# Redesigning a nanobody against DhaM, one change at a time

The target is DhaM, the phosphoryl donor subunit of dihydroxyacetone kinase, from Enterococcus; the chain shown may be only one domain of it. The binder is a nanobody. Residues are numbered straight along each chain, not by an antibody scheme.

Target, DhaM: MNGILLVSHSKKITDGLKEMIEEMIGTDSKASIYSLGGMEDGRLGTSATKILDGIQECKDFRNIFIFCDIGSAVLSAEVAIEMASEELLKKIMLIDAPLVEGAFTVSVQASVMNSKEDILKDILSYY

Starting nanobody: QVQLVESGGGLVQAGGSLRLSCAASGRTSDIASMGWFRQAQGKEREFVATINWSVGITYYTNSVKGRFTISRDDATNTVYLQMNSLKPEDTAIYYCAADNIPRLFRPTRVSVYDYWGQGTQVTVSS

Predicted complex (target, then binder):
Amino acid sequence: MNGILLVSHSKKITDGLKEMIEEMIGTDSKASIYSLGGMEDGRLGTSATKILDGIQECKDFRNIFIFCDIGSAVLSAEVAIEMASEELLKKIMLIDAPLVEGAFTVSVQASVMNSKEDILKDILSYY
Amino acid sequence: QVQLVESGGGLVQAGGSLRLSCAASGRTSDIASMGWFRQAQGKEREFVATINWSVGITYYTNSVKGRFTISRDDATNTVYLQMNSLKPEDTAIYYCAADNIPRLFRPTRVSVYDYWGQGTQVTVSS
Repeated sequence: MNGILLVSHSKKITDGLKEMIEEMIGTDSKASIYSLGGMEDGRLGTSATKILDGIQECKDFRNIFIFCDIGSAVLSAEVAIEMASEELLKKIMLIDAPLVEGAFTVSVQASVMNSKEDILKDILSYY
Repeated sequence: QVQLVESGGGLVQAGGSLRLSCAASGRTSDIASMGWFRQAQGKEREFVATINWSVGITYYTNSVKGRFTISRDDATNTVYLQMNSLKPEDTAIYYCAADNIPRLFRPTRVSVYDYWGQGTQVTVSS
């Protein structure tokens, strides 16, 4: 299993992106998509606690890929990553790519692949 | 908690080569990536190259692609920058930097990096 963590100031953005990705990657997917945009109560903003909770839900996964929409969302994700255990840090990769295009590209590969290197081959060719 | 020391700078003629080294010490298990920045006199510090520690993926600014190669030595926690076909425009102080967040791509902003070396001067004469 691979975790795809979507971070934005807007819960609606990450909910919509999750829906789009899940429609495309099918039922035999190795990728689990997490909508982590917005505050815990759904207001605009980012929550490092919400992001860390998402990371911890993926504790038994092979890889955890995190995507953010803009700079302040990146800062919240970085705080969450710094709070994660050493074991989880080995699985995490913060992907500094456009949220929609990056998450879609990686999710397609993560839906069928296990190794970090194989999953990242396609996105490496674009950036 | 991480200390970075650069070496290998100097004076070289255009078309020449230099190899920079950056040795990391202290809590090096926290390092997720290392890279090189440079600052020419009167200019802002700019990105040159990075290497991701876990997957070995490298990224370069366009003006150095094909001429500069970043590499690492896990055993010594050392990063190298091999600079070939040097141009007067490459003249700058070169800084080593380290980031403890495991990230891919575009770690090109100075603010991303928590740890910095003192810098080493590279001067390319025409």

Every structure and every verdict on binding here is computed; none has been measured.

The site combines a strand of the target, I92 to I95, with helices on either side. It is greasy in the middle, with acidic E78, E82 and E86 on one flank and K116 and E117 on another. In the starting model, the binder's CDR3 does most of the work. Its P102 and L104 pair backbone to backbone with the target's strand, R103 forms a salt bridge with E78, and F105 covers I95, L124 and Y127. From CDR2, V55 sits against M93, K116 and E117, while I57 meets L124.

Each design below changes the template, meaning the best design so far.

## N52R

The affinity conferred by N52R is predicted to trail that of the template by a wide margin. N52 is in the binder's CDR2, where it only grazes the target's M93. With arginine there, the model no longer settles on a reliable placement. Perhaps a long, charged side chain is poorly suited to a spot beside greasy M93. The template stays as it was.

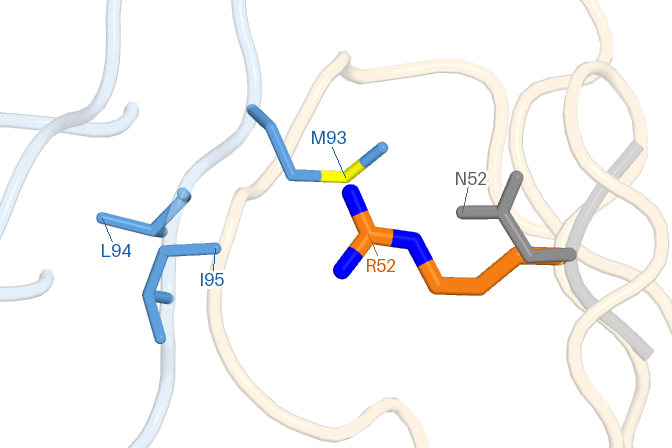
N52R laid onto the earlier design's pose, near target residues M93, L94 and I95, with the old side chain gray, the new one orange and the target's residues blue. Here and below, any dashes link polar atoms that lie close in one sampled model; a bond that most other predictions lack is treated as absent in the text.

## I57L and P102R

Summary line: I57L with P102R, and predicted binding to the target. Direction: sharply downward. In the template, I57 touches the target's L124, and P102 lies against I81 and I92 while its backbone pairs with L94. The changed design has no dependable pose. Arginine brings charge to a greasy pocket, a likely problem, but the two changes come together and can't be separated. Neither is kept.

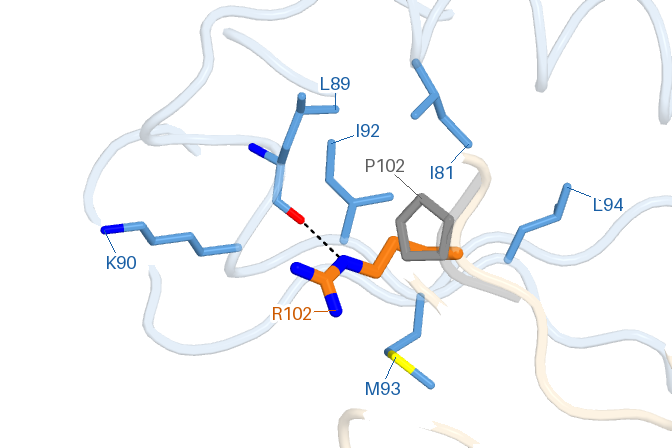
P102R, with target residues I81, L89, K90, I92, M93 and L94.

## V55L and D114S

My guess, from the model, is that V55L with D114S strengthens binding. L55 in CDR2 still covers the target's M93 and K116, though contact with E117 drops out. In CDR3, D114 sat near E82, acid facing acid; S114 has no lasting contact with the target. Relief of that repulsion may help, but the pair doesn't tell us which change matters. Both go into the template.

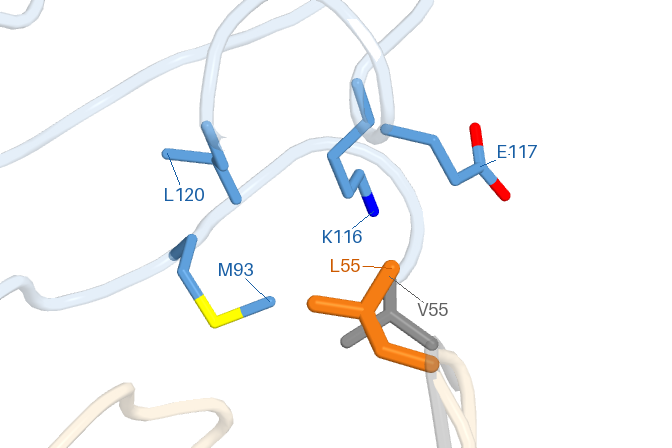
V55L, with target residues M93, K116, E117 and L120.

## I101L and F105D

Variant I101L with F105D, scored against the target: a predicted loss in affinity. Both positions are in CDR3. L101 keeps the target's E78 and I81 but loses E82 and L94. F105 had spread over I95, D96, A97, I123, L124 and Y127; D105 keeps only D96, itself an acid. Swapping greasy surface for like charge is a plausible cost, though I101L may share it. The template is unchanged.

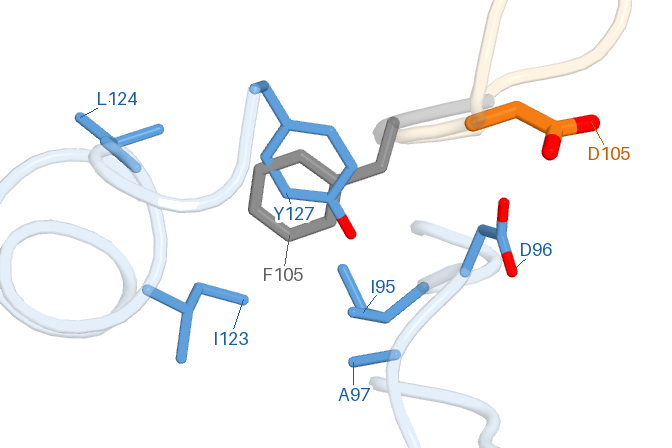
F105D, with target residues I95, D96, A97, I123, L124 and Y127.

## I57M and L104W

It is binding to the target that is assessed for I57M with L104W, and the variant is predicted to bind much less strongly than the template. I57 rests on the target's L124. L104, in CDR3, reaches M93, I95, L120 and L124, and its backbone pairs with L94 and D96. The new model gives no trustworthy placement for either replacement. Tryptophan may be too big for leucine's place, but I57M is a second suspect. Both are dropped.

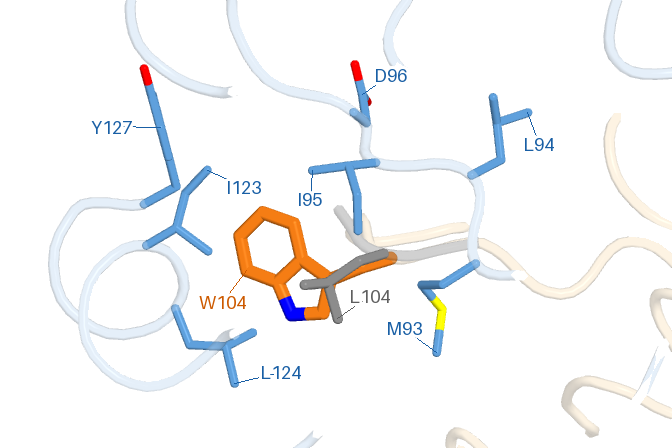
L104W, with target residues M93, L94, I95, D96, I123, L124 and Y127.

## N100S and L104V

The affinity conferred by N100S with L104V is predicted to trail that of the template. S100 does what N100 did, just brushing the target's E82. V104 keeps the backbone pairing and its contacts with M93 and I95, but no longer reaches L120 and L124. Valine is smaller than leucine, so lost greasy contact is the likelier reason, without being proven. The template holds.

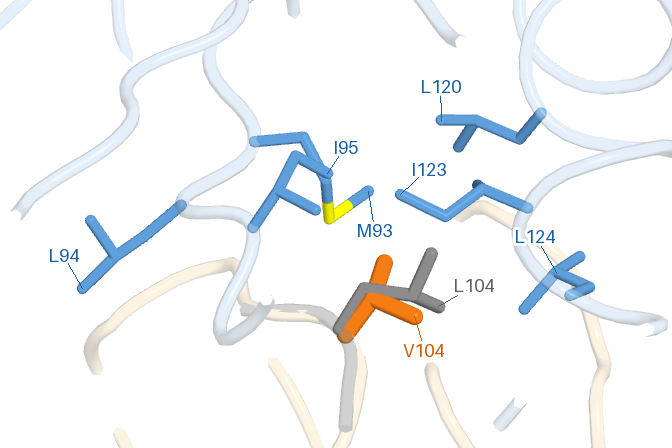
L104V, with target residues M93, L94, I95, L120, I123 and L124.

## W53F and F105G

Summary line: W53F with F105G, and predicted binding to the target. Direction: upward. Neither W53 nor F53, in CDR2, has a lasting contact with the target. G105 gives up nearly all that F105 covered, leaving a faint touch on D96 and Y127. R106 also loses its salt bridge with D96. In return, the binder's S54 hydrogen-bonds to K116, P102 reaches L89, and the backbone of L104 bonds to Y127. These gains may outweigh the losses, though the contacts alone don't settle it. Both changes are carried forward.

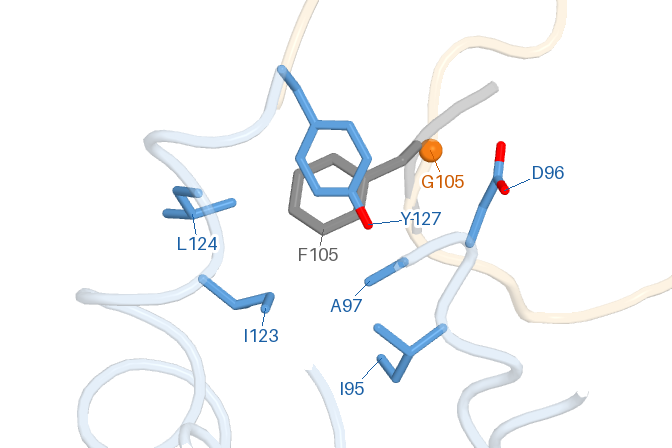
F105G, with target residues I95, D96, A97, I123, L124 and Y127.

## L55I and L104P

My guess, again from the model, is that L55I with L104P weakens binding severely. L55 had covered the target's M93, K116 and E117, and L104 had joined greasy contacts to backbone pairing with L94 and D96. No credible pose survives. Proline lacks the backbone N–H that such pairing can use, so L104P is a reasonable suspect, but L55I was not tested apart. The template remains.

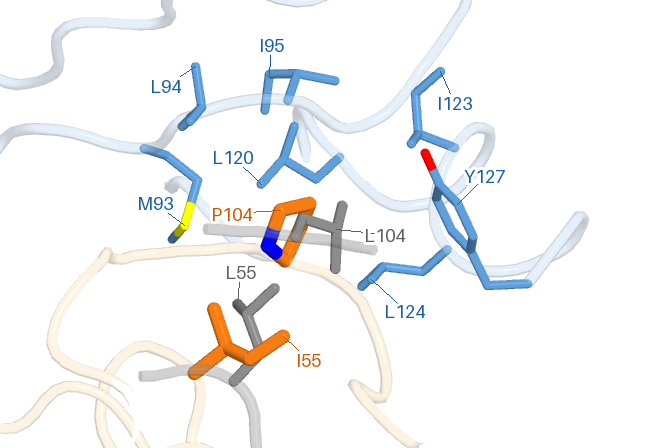
L104P and L55I, with target residues M93, L94, I95, L120, I123, L124 and Y127.

## P102I and G105R

Variant P102I with G105R, scored against the target: a large predicted loss in affinity. P102 had touched the target's I81, L89 and I92 and paired with L94, while G105 only skimmed D96 and Y127. The model can't place the new side chains with confidence. Arginine's charge could in principle suit acidic D96, yet no such benefit appears, and the contacts offer no explanation. Neither change is kept.

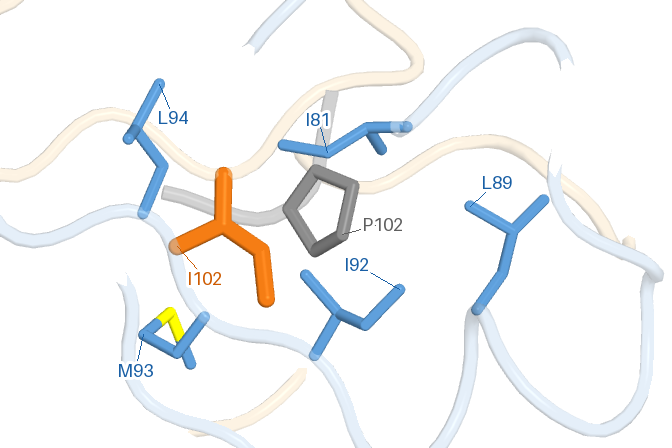
P102I laid onto the earlier design's pose, with target residues I81, L89, I92, M93 and L94.

## D30I

It is binding to the target that is assessed for the D30I variant, and it is predicted to bind more strongly than the template. D30, in CDR1, sat close to the target's E86, negative near negative. I30 instead lies against L89, and the binder's R27 now forms a salt bridge with E86. Removing the repulsion while adding greasy contact probably explains it, and here a single change earns the credit. I30 joins the template, although L104 loses its backbone bond to Y127.

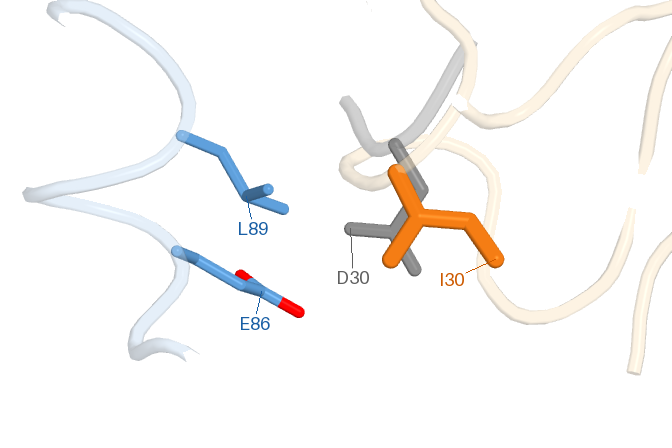
D30I, with target residues E86 and L89.

## G105W

The affinity conferred by G105W is predicted to trail that of the template. This is again a single change. G105 barely meets the target's D96 and Y127; W105 sits firmly against D96 but not Y127. A large aromatic side chain beside an acid seems a poor trade for glycine, though the contacts don't fully account for the loss. G105 stays.

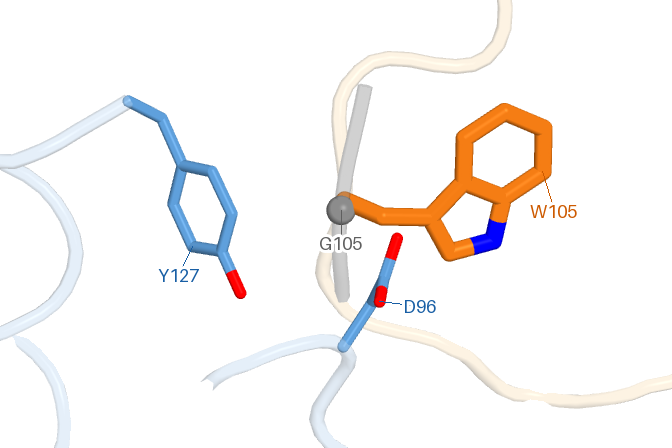
G105W, with target residues D96 and Y127.

## L55P and L104W

Summary line: L55P with L104W, and predicted binding to the target. Direction: steeply downward. P55 keeps only the target's E117, losing M93 and K116. W104 holds most of the old contacts, adds I123 and keeps the backbone pairing. Nearby, P102 loses I81 and R103 loses L94. The lost contact at 55 may be part of the cost, but the changes aren't separated. The template is untouched.

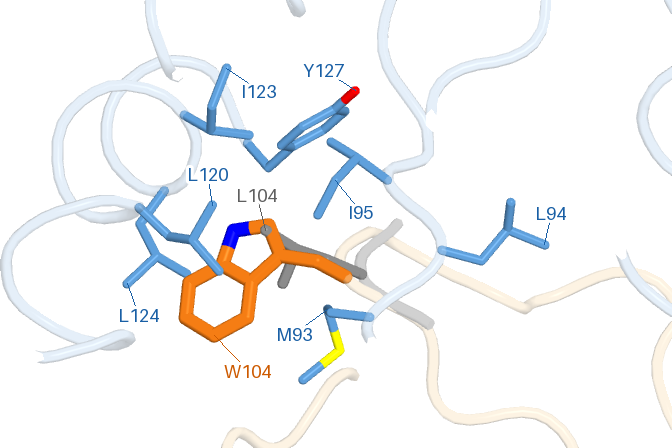
L104W, with target residues M93, L94, I95, L120, I123, L124 and Y127.

## S54I and R103L

My guess, following the prediction, is that S54I with R103L weakens binding badly. I54 swaps a hydrogen bond with the target's K116 for contact with M93 and K116. L103 still touches L94 but can't form the salt bridge with E78. Losing that charge pair is the likely harm, with S54I as a possible partner in it. Both are set aside.

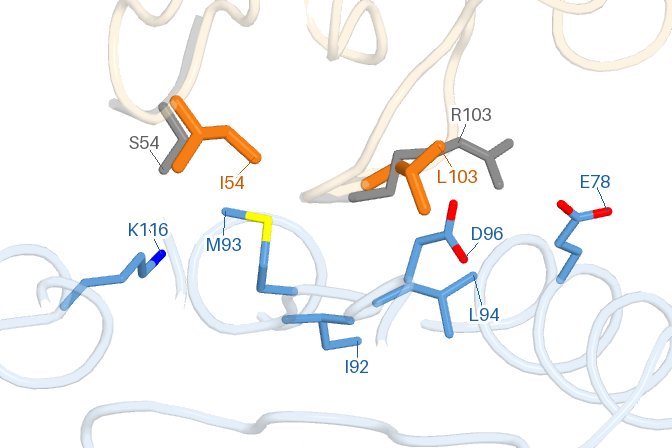
S54I and R103L, with target residues E78, I92, M93, L94, D96 and K116.

## I57R and P107V

Variant I57R with P107V, scored against the target: a predicted gain in affinity. R57 still lies against the target's L124, as I57 did, and its side chain adds a hydrogen bond to that residue's backbone. Neither P107 nor V107, in CDR3, has a steady contact with the target. The new polar bond is a plausible source of the gain, but P107V can't be ruled out. Both enter the template.

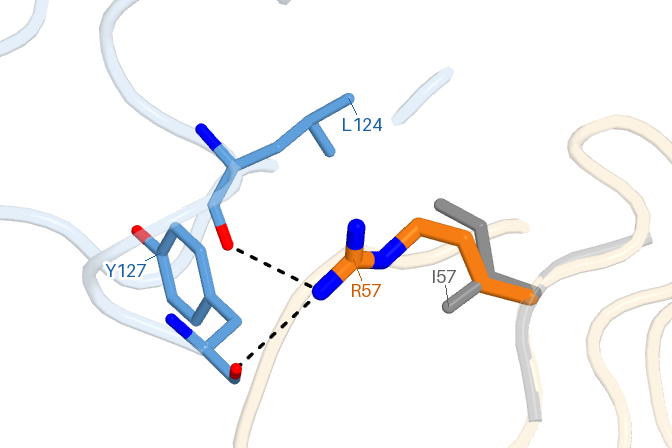
I57R, with target residues L124 and Y127.

## L55N and G105P

It is binding to the target that is assessed for L55N with G105P, and the variant is predicted to bind far less strongly than the template. N55 loses all lasting contact with the target's M93, K116 and E117. P105 gains D96 and Y127, and the binder's R109 forms a salt bridge with D96, yet R57 loses its bond to the backbone of L124. Polar asparagine is a weak stand-in for greasy leucine, though G105P may contribute. The template stands.

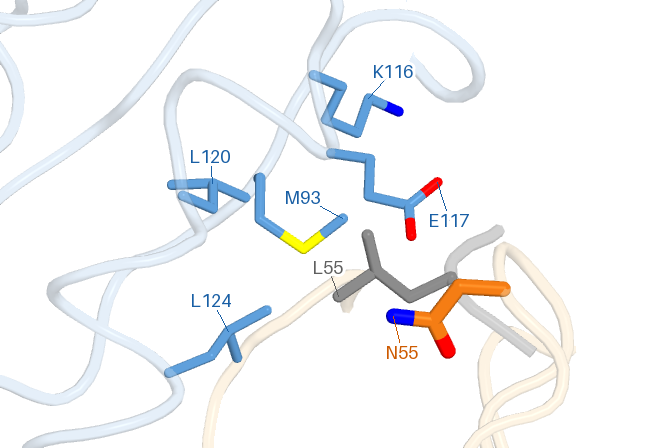
L55N, with target residues M93, K116, E117, L120 and L124.

## L55Y and R103L

The affinity conferred by L55Y with R103L is predicted to fall far short of the template's. L55 had covered the target's M93, K116 and E117; R103 had paired with E78 and touched L94. The model offers no reliable pose for the replacements. Leucine at 103 can't replace arginine's charge, and tyrosine is bulkier than leucine at 55, so either could be at fault. Neither is kept.

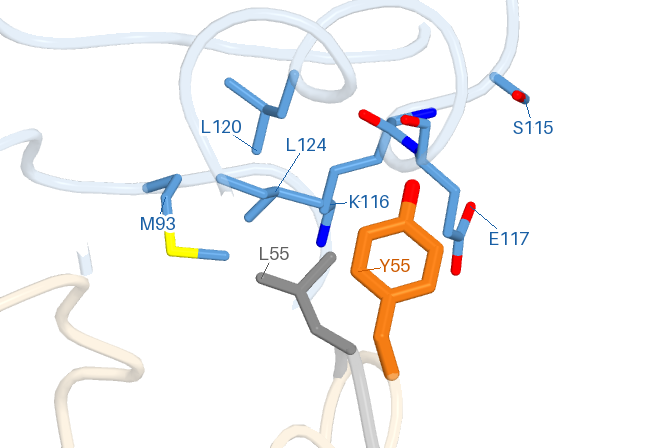
L55Y laid onto the earlier design's pose, with target residues M93, S115, K116, E117, L120 and L124.

## The best design

The best design is the template that took in I57R and P107V. It carries D30I, W53F, V55L, I57R, F105G, P107V and D114S, and is predicted to bind far better than the start.

Final nanobody: QVQLVESGGGLVQAGGSLRLSCAASGRTSIIASMGWFRQAQGKEREFVATINFSLGRTYYTNSVKGRFTISRDDATNTVYLQMNSLKPEDTAIYYCAADNIPRLGRVTRVSVYSYWGQGTQVTVSS

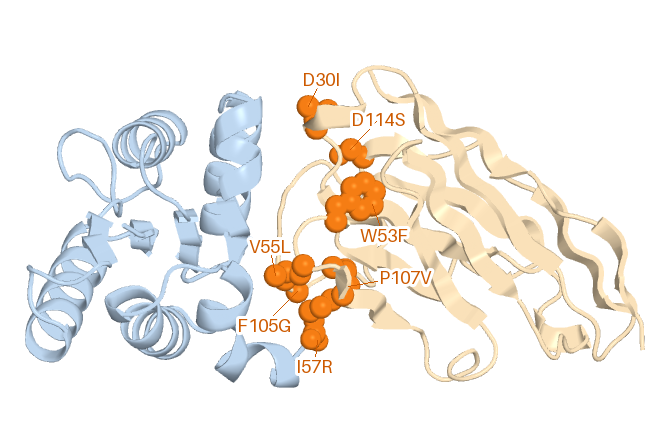
The whole final complex, target pale blue and binder pale orange, with the side chains that differ from the start as orange spheres.

## What this target wants from a binder

The predictions favor a CDR3 that pairs with the target's strand through P102 and L104. Leucine suits 104: valine, proline and tryptophan all fared worse, though always alongside another change. At 102, arginine and isoleucine fared badly, also in pairs. Keep arginine at 103, facing E78; both designs with leucine there fell far behind, each with a partner change.

At 55, leucine looks best against M93 and K116. Isoleucine, proline, asparagine and tyrosine all came with losses, none tested alone. At 57, arginine is favored for its bond at L124, with P107V sharing the credit.

Near E86, avoid acid: the D30I result stands on its own. An acid near E82 is also suspect, though D114S was never isolated. At 105, glycine is favored, and tryptophan loses by itself, so more contact isn't always better. Finally, leave N52 alone, since arginine there is predicted to be costly without any help.